Client: The target is a GIY-YIG nuclease family protein from Novosphingobium sp.

Target sequence: MEGLIDCVTDDAQAALGDDFVRVGSGSSREMRQPGSYALLIRLNEPQLVRFGKKQGHLAAGWYAYCGSAKGPGGVGARIARHLSATKKPHWHVDRLTLAASKIEALAAADACECEIAACLNASGSFEHILPGFGSSDCRSCSSHLLAWRG

Starting minibinder: QNIFYTFSPEEQEAMLKLIAVMDGPEFDNDAFEAAFDALKKVTGYPEEKSETLMDLVDKIYRQLKEEAAQ

Predicted structure:
């Protein structure tokens, strides 16, 4: 088994620090507090993404989506939904997670998704893409979707 | 001001059902979809406004929790 397949996760963990923990679908009972997260999404095939009146193309590769969970069930429930293979695509990110071959999640309580995106970008391993994706109310980030450049 | 009380009784009931489903012991996607569809029906929100509707429910949830903590 090759441990290097998770280099994206190692880069994200290093950028975000020790307050962020790996979260799986079974953690919905454990992480019930509000918080924010990064979804590390592997696309094996190119994807056309539509959001609002915009669209863009994503090459095959790894991506990070930054989100928050301030509602019922906390961060665990929100991540469990993102990891579900049978959900209906209600959010723009749902088309990515349904197309993904692999998804990893890193989460922290009381974190801010804008700060997550900024930390990932500042690390040098992640680059903002698709201006406006997931960031329509954010004034500091061009997007909450980043491409892993390694 | 808790905006929950500005909604009709039918809307309130649908919101509370969705909250209860999401707050359950484990995430149940089928129950979520049913409760979310019911909420869209009662409120008249179209599919393309799903993110906006969920943001509203998140806000209502936080206000109700704050109210209960007093």
């Amino acid at each position: 088994m090759e441990g290097l397949i998770d280099c994206v996760t190692d880069d994200a963990q290093a950028a975000l620090g020790d307050d962020f923990v790996r979260v799986g679908s079974g953690s919905s009972r454990e992480m019930r507090q509000p918080g924010s997260y990064a979804l590390l999404i592997r696309l094996n095939e190119p994807q056309l993404v539509r959001f609002g009146k915009k669209q863009g193309h994503l090459a095959a590769g790894w991506y990070a989506y930054c989100g928050s969970a301030k509602g019922p069930g906390g961060v665990g429930a929100r991540i469990a939904r993102h990891l579900s293979a049978t959900k209906k695509p209600h959010w723009h990110v749902d088309r990515l997670t349904l197309a993904a071959s692999k998804i990893e999640a890193l989460a922290a309580a009381d974190a801010c998704e804008c700060e997550i995106a900024a930390c990932l970008n500042a690390s040098g391993s992640f680059e903002h893409i698709l201006p406006g994706f997931g960031s329509s109310d954010c004034r500091s980030c061009s997007s909450h979707l980043l491409a892993w450049r390694g | 001001q808790n905006i929950f009380y500005t909604f009709s009784p039918e809307e309130q009931e649908a919101m509370l059902k969705l909250i209860a489903v999401m707050d359950g012991p484990e995430f149940d996607n089928d129950a979520f979809e049913a409760a979310f569809d019911a909420l869209k029906k009662v409120t008249g929100y179209p599919e393309e406004k799903s993110e906006t509707l969920m943001d509203l429910v998140d806000k209502i949830y936080r206000q109700l929790k704050e109210e209960a903590a007093q």

All structures and binding changes here are computed predictions, not lab measurements.

Assume the binder gets M22F/F36R/E47A. Met22 rests on target Pro72, while Phe36 touches target His90 and Glu47 hydrogen-bonds to it. Is binding predicted to drop?

Consultant: Yes, it's predicted to drop sharply, so the starting design remains the reference, the best so far. Phe22 spreads over target Pro72, Gly73 and Ala77, but binder Asp23 loses its polar links and Ala47 has no steady partner. Arg36 sits near target Arg81, so repulsion may contribute.

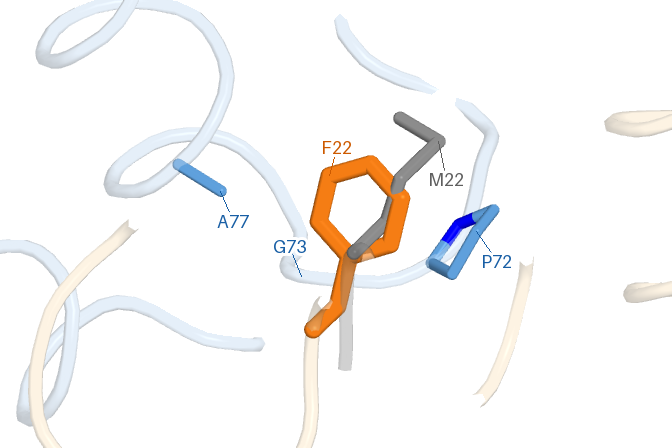
M22F beside target Pro72, Gly73 and Ala77, with the old side chain gray, the new one orange and target residues blue. Each close-up shows one of several predicted models, with close polar atoms joined by dashes; the discussion ignores those that don't recur across predictions.

Client: Asn29, in the binder's second helix, lies against target Lys87. After N29V, how well does it bind?

Consultant: Probably better than before, and this design becomes the reference. Val29 touches target Ser84 as well as Lys87. A compact nonpolar group may suit lysine's hydrocarbon stem, and it costs less to bury than an amide.

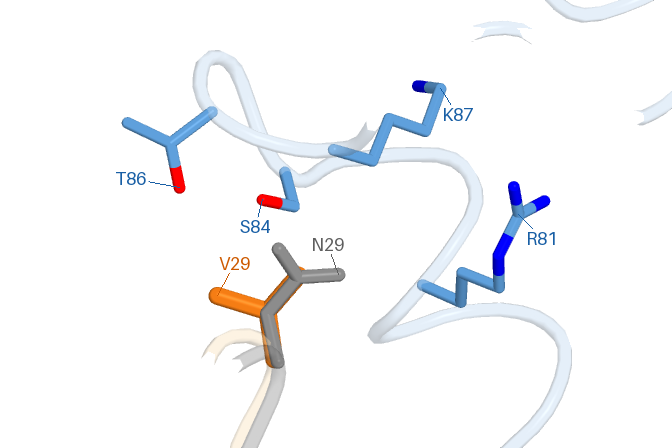
N29V with target Ser84 and Lys87.

Client: Val29 now touches target Ser84 and Lys87, Val42 has no steady target contact, and Glu47 bonds to target His90. What's the likely effect of V29N/V42A/E47D?

Consultant: Likely a loss in binding, so the reference stands. Asn29 keeps those neighbors and hydrogen-bonds to target Thr86, while Ala42 and Asp47 make no lasting contact. Undoing the valine could explain the loss, though the other mutations may share in it.

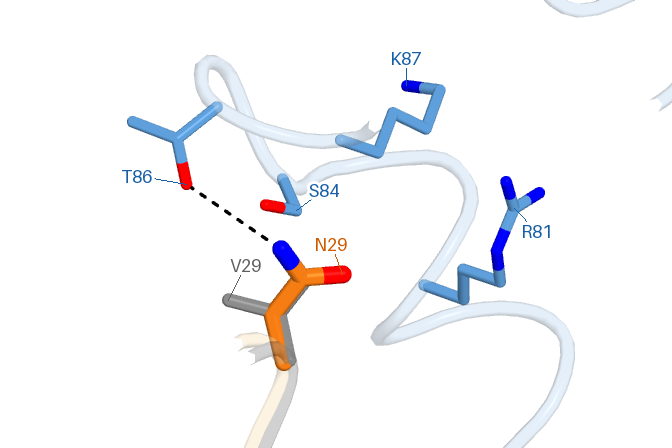
V29N with target Ser84, Thr86 and Lys87.

Client: Asp23, in the first helix, forms a salt bridge with target Arg32, touches Pro72 and bonds to Gly73's backbone. With D23E, is binding predicted to drop?

Consultant: No, it's predicted to stay level, and Asp23 stays. Glu23 keeps a backbone bond to target Arg32 and the Pro72 contact, but loses the salt bridge and Gly73 bond, suggesting those are dispensable.

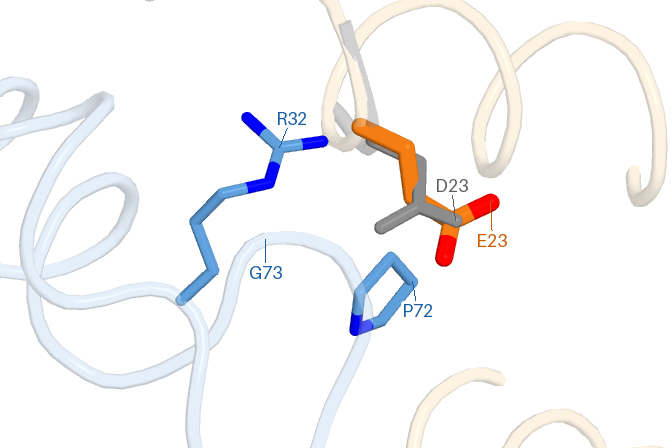
D23E with target Arg32, Pro72 and Gly73.

Client: Val29 sits against target Ser84 and Lys87, and Lys40 and Glu47 bond to target His90. How does the binder fare after V29W/K40G/E47I?

Consultant: It probably binds far less well, so these are dropped. Trp29 lies against target Ala80 and Arg81 instead, Gly40 loses contact and Ile47 only grazes the target. Binder Gly24 and Glu26 also lose their links. Tryptophan may be too bulky here, and glycine can destabilize a helix, but neither is tested alone.

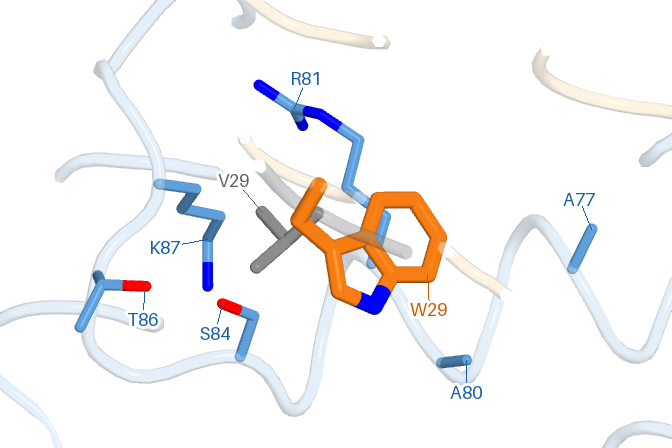
V29W with target Ala80, Arg81, Ser84 and Lys87.

Client: Glu33, in the second helix, hydrogen-bonds to target His90 and the backbone of Lys88. What should I expect from E33Y?

Consultant: Likely a large loss in binding, so Glu33 stays. Tyr33 touches target Lys87, Lys88 and His90 and bonds to Arg81 and the Lys88 backbone, but the His90 bond goes. The extra contacts apparently can't replace a carboxylate among these basic residues.

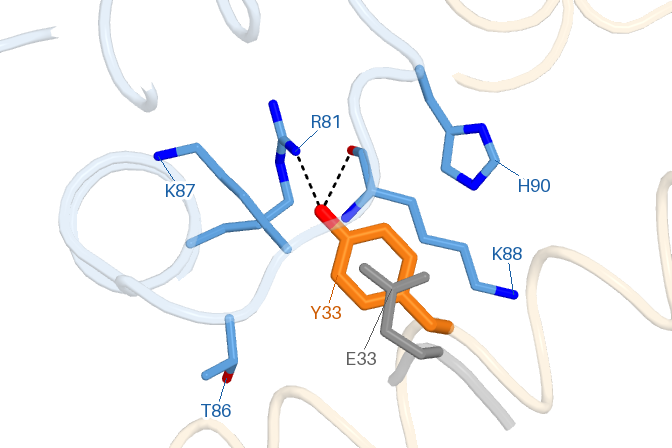
E33Y with target Arg81, Lys87, Lys88 and His90.

Client: Gly24, in a binder loop, bonds through its backbone to target Arg32. Would G24E lower predicted binding?

Consultant: No, it's predicted to hold steady, and the reference is unchanged. Glu24 makes the same backbone bond, which presumably needs no particular side chain.

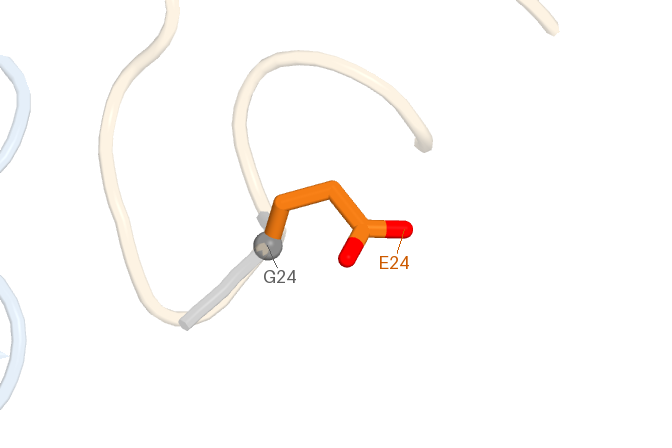
G24E, with no target residue close enough to be drawn.

Client: Glu33 bonds to target Lys88 and His90, Glu51 touches target Trp91 and bonds to His92's backbone, and Tyr61 covers target Gly71 and Pro72. How well does E33I/E51S/Y61F bind?

Consultant: Probably far less well, and it's set aside. The prediction can't place this binder reliably, so its contacts offer no explanation. Losing the acid at 33 is a suspect, given the tyrosine result.

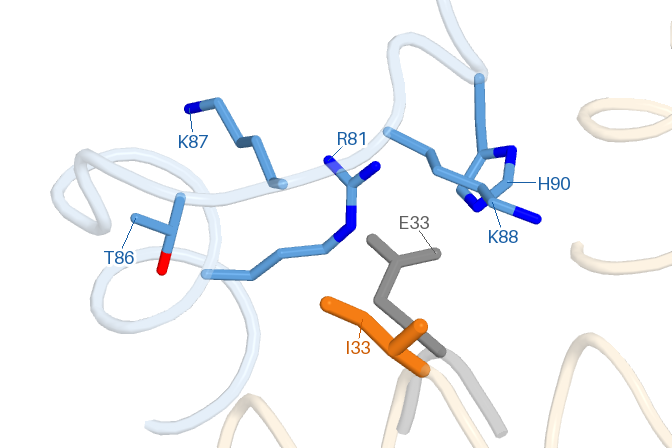
E33I with target Lys87, Lys88 and His90.

Client: In the reference, loop residue Glu26 makes a salt bridge with target Arg29. What's the likely effect of E26R?

Consultant: Likely no real change in binding, so Glu26 stays. Arg26 puts a positive charge beside target Arg29 with no evident penalty. Perhaps water screens the charges here, making the original pairing worth little.

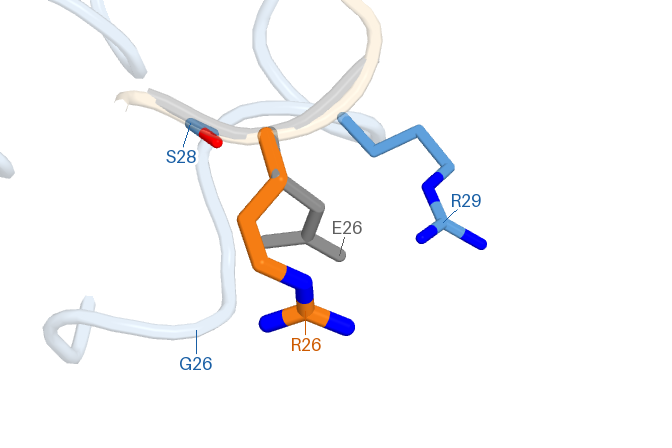
E26R with target Ser28 and Arg29.

Client: Suppose E33M replaces the glutamate bonded to target Lys88 and His90. Is binding predicted to fall?

Consultant: Yes, it's predicted to fall steeply, and Glu33 stays. Met33 still touches both target residues but hydrogen-bonds to neither. Since methionine is roughly glutamate's size, this points to charge and hydrogen bonding as what the position needs.

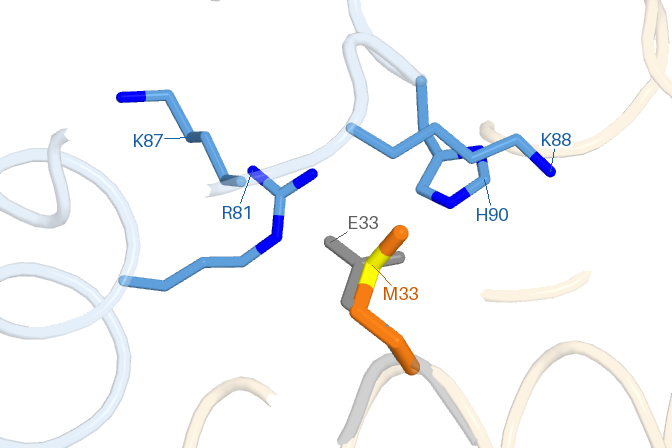
E33M with target Lys88 and His90.

Client: Ile19 touches target Pro72, Glu26 pairs with target Arg29, and Phe36 leans on target His90 and Trp91. After I19L/E26D/F36Y, how is binding?

Consultant: Probably much weaker, so the reference holds. Leu19 keeps the proline contact and Asp26 the salt bridge. Tyr36 touches target His90 but no longer Trp91, and binder Glu47 loses its His90 bond. These modest shifts don't clearly explain so large a loss.

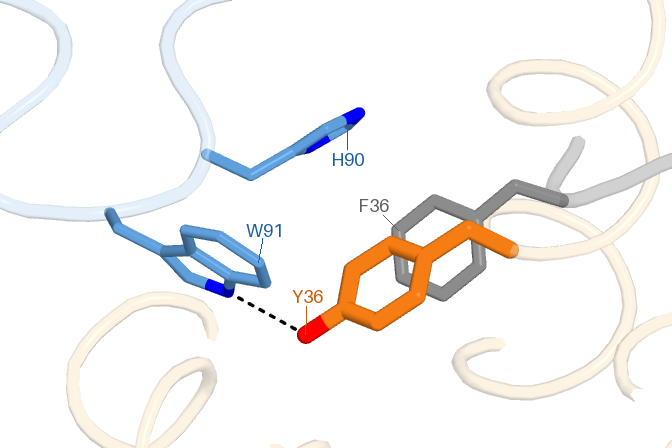
F36Y with target His90 and Trp91.

Client: What does E26D alone do, shortening the acid paired with target Arg29?

Consultant: Likely nothing much to binding, and it isn't kept. Asp26 preserves the salt bridge. That shifts suspicion for the previous loss toward I19L, F36Y or the combination.

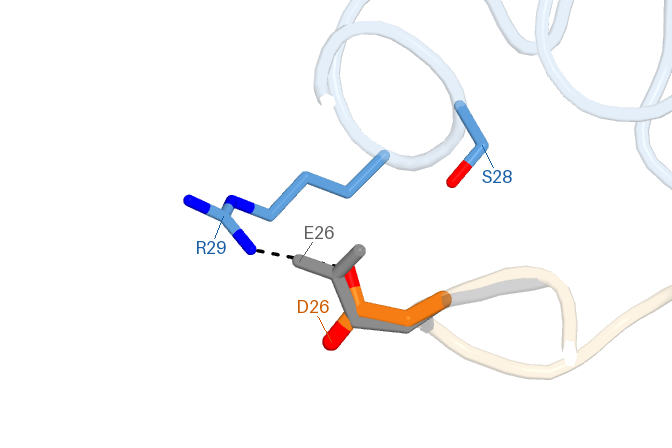
E26D with target Ser28 and Arg29.

Client: Asp30, in the second helix, only brushes target Thr86. Assume D30Q: does predicted binding drop?

Consultant: No, it's predicted to stay level, leaving the reference as it is. Gln30 brushes the same threonine, so the position is probably too peripheral for its charge to matter.

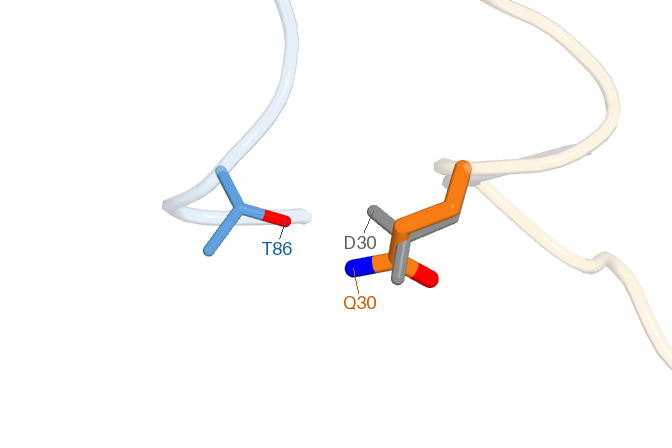
D30Q with target Thr86.

Client: Glu26 pairs with target Arg29, Phe27 nestles against target Ala77, Ala80 and Arg81, and Asp30 skims target Thr86. How well does E26V/F27K/D30E bind?

Consultant: Probably far less well, so none is kept. Val26 and Lys27 hardly reach the target, Glu30 has no steady partner, and binder Val29 loses its contacts. Because positions 26 and 30 tolerate other mutations, F27K is the likeliest cause: it trades a ring suited to alanines for a positive charge on an arginine-rich helix.

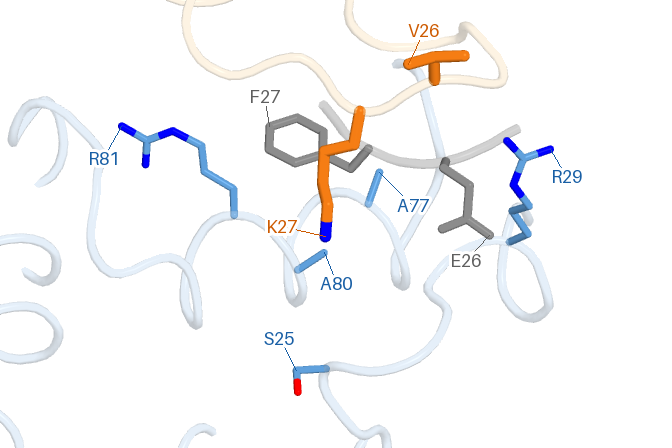
F27K and E26V with target Arg29, Ala77, Ala80 and Arg81.

Client: Met22 touches target Pro72, Pro25 grazes target Arg29 and Arg32, and Lys40 bonds to target His90. What's the likely effect of M22L/P25E/K40M?

Consultant: Likely no real change in binding, and the reference stays. Leu22 keeps the proline contact, Glu25 remains at the fringe, and Met40 loses the histidine bond. That bond seems optional, unless a new one from binder Ser50 to His90's backbone compensates.

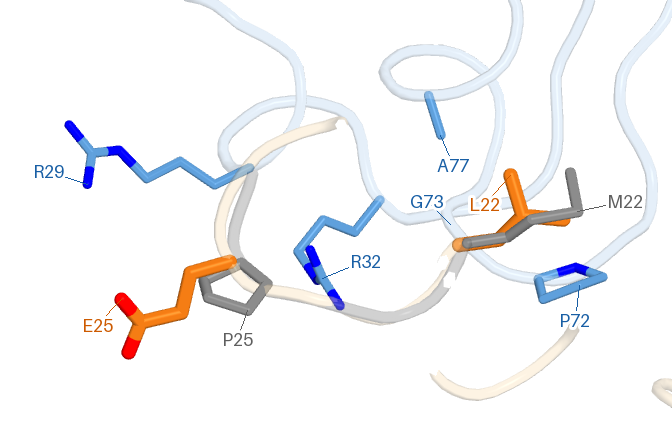
M22L and P25E with target Arg29, Arg32 and Pro72.

Client: Asp37, in the second helix, forms a salt bridge with target Lys88. Is D37N predicted to weaken binding?

Consultant: No, predicted binding is about level, and Asp37 stays. Asn37 gives up the bridge and just skims target His90. Unlike the acid at 33, this one appears expendable.

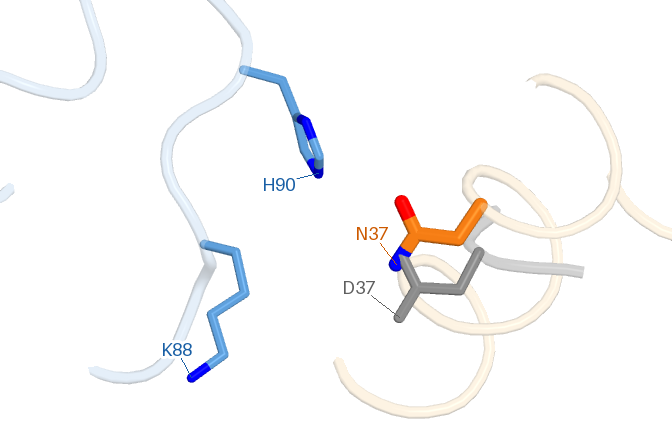
D37N with target Lys88 and His90.

Client: Glu47 bonds to target His90, Glu51 meets target Trp91 and His92, and Asp58 touches target Gly71 and pairs with Arg78. After E47Y/E51V/D58P, how well does it bind?

Consultant: Probably far less well, so they're discarded. Tyr47 and Pro58 make only glancing contact, and Val51 keeps target Trp91 but loses the His92 bond. Proline may distort the binder's third helix, though removing the acids facing a basic surface could also explain it.

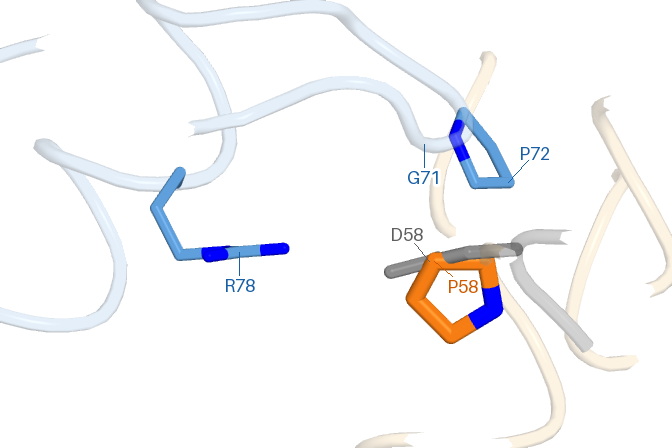
D58P with target Gly71, Pro72 and Arg78.

Client: Tyr61, in the third helix, lies over target Gly71 and Pro72. What's the likely effect of Y61D?

Consultant: Likely no real change in binding, so Tyr61 stays. Asp61 still touches target Pro72, and binder Met54 now reaches it too. The ring seems unnecessary.

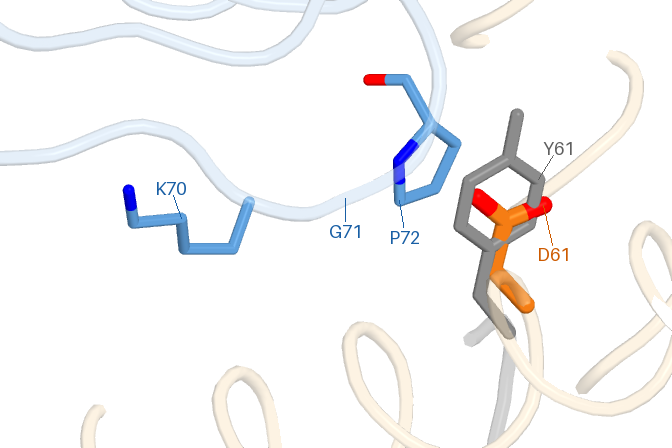
Y61D with target Gly71 and Pro72.

Client: Glu33 bonds to target Lys88 and His90, Ser50 touches His90, and Glu51 touches target Trp91 and bonds to His92's backbone. With E33D/S50G/E51D, is binding predicted to drop?

Consultant: No, it's predicted to rise, making this the new reference. Asp33 keeps glutamate's hydrogen bonds and also touches target Lys87. Gly50 makes little contact, while Asp51 adds a bond to target His92's side chain. Binder Phe32 now meets target His90 and Trp91, although binder Glu47 loses its bond. Shorter acids may let this loop sit closer while preserving charge, but no mutation can be credited individually.

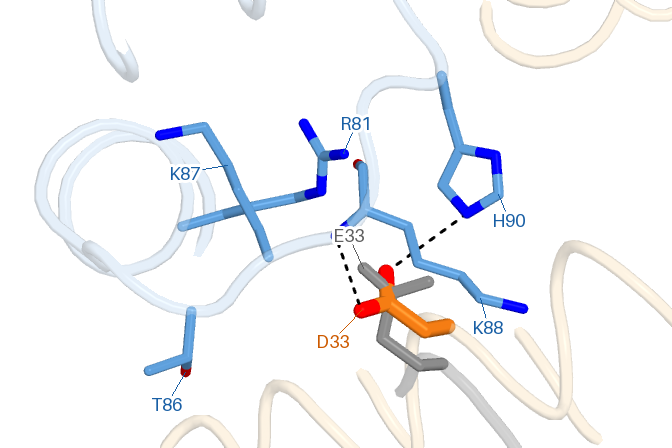
E33D with target Lys87, Lys88 and His90.

Client: Which design is best overall?

Consultant: That last one, carrying N29V/E33D/S50G/E51D. It's predicted to bind better than the start, with a confidently modelled interface.

Final sequence: QNIFYTFSPEEQEAMLKLIAVMDGPEFDVDAFDAAFDALKKVTGYPEEKGDTLMDLVDKIYRQLKEEAAQ

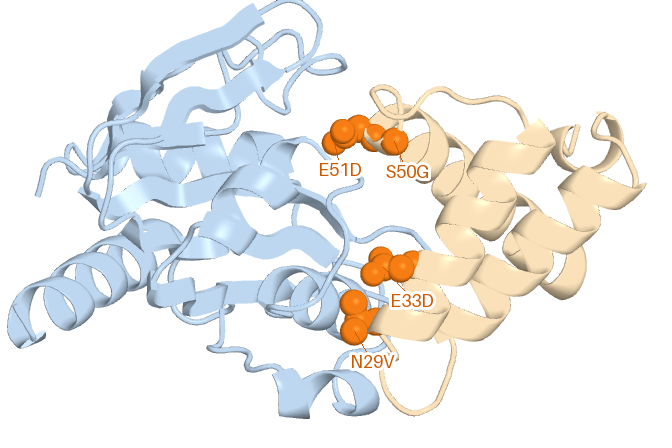
The final complex, with the target pale blue, the binder pale orange and side chains that differ from the start as orange spheres.

Client: What does this target want from a binder?

Consultant: The predictions favor acids and well-fitted nonpolar groups around the target loop from Lys87 to His92. The clearest preferences are an acid at binder position 33, bonding to target Lys88 and His90, and a compact nonpolar residue such as valine at 29.

Less certainly, since these change only in combinations, they favor binder Phe27 against target Ala77, Ala80 and Arg81, Phe36 against His90, Asp51 at His92 and Asp58 at Arg78. Binder Ile19 and Met22 cover target Pro72, and Phe32 and Met54 meet target Trp91. Binder positions 23, 24, 26, 30, 37 and 61 tolerate the single mutations tried, so a modelled salt bridge isn't necessarily valuable.

Above all, the predictions argue against an uncharged residue at 33. More tentatively, they disfavor bulk at 29, positive charge at 27 or 36, and proline within the third helix.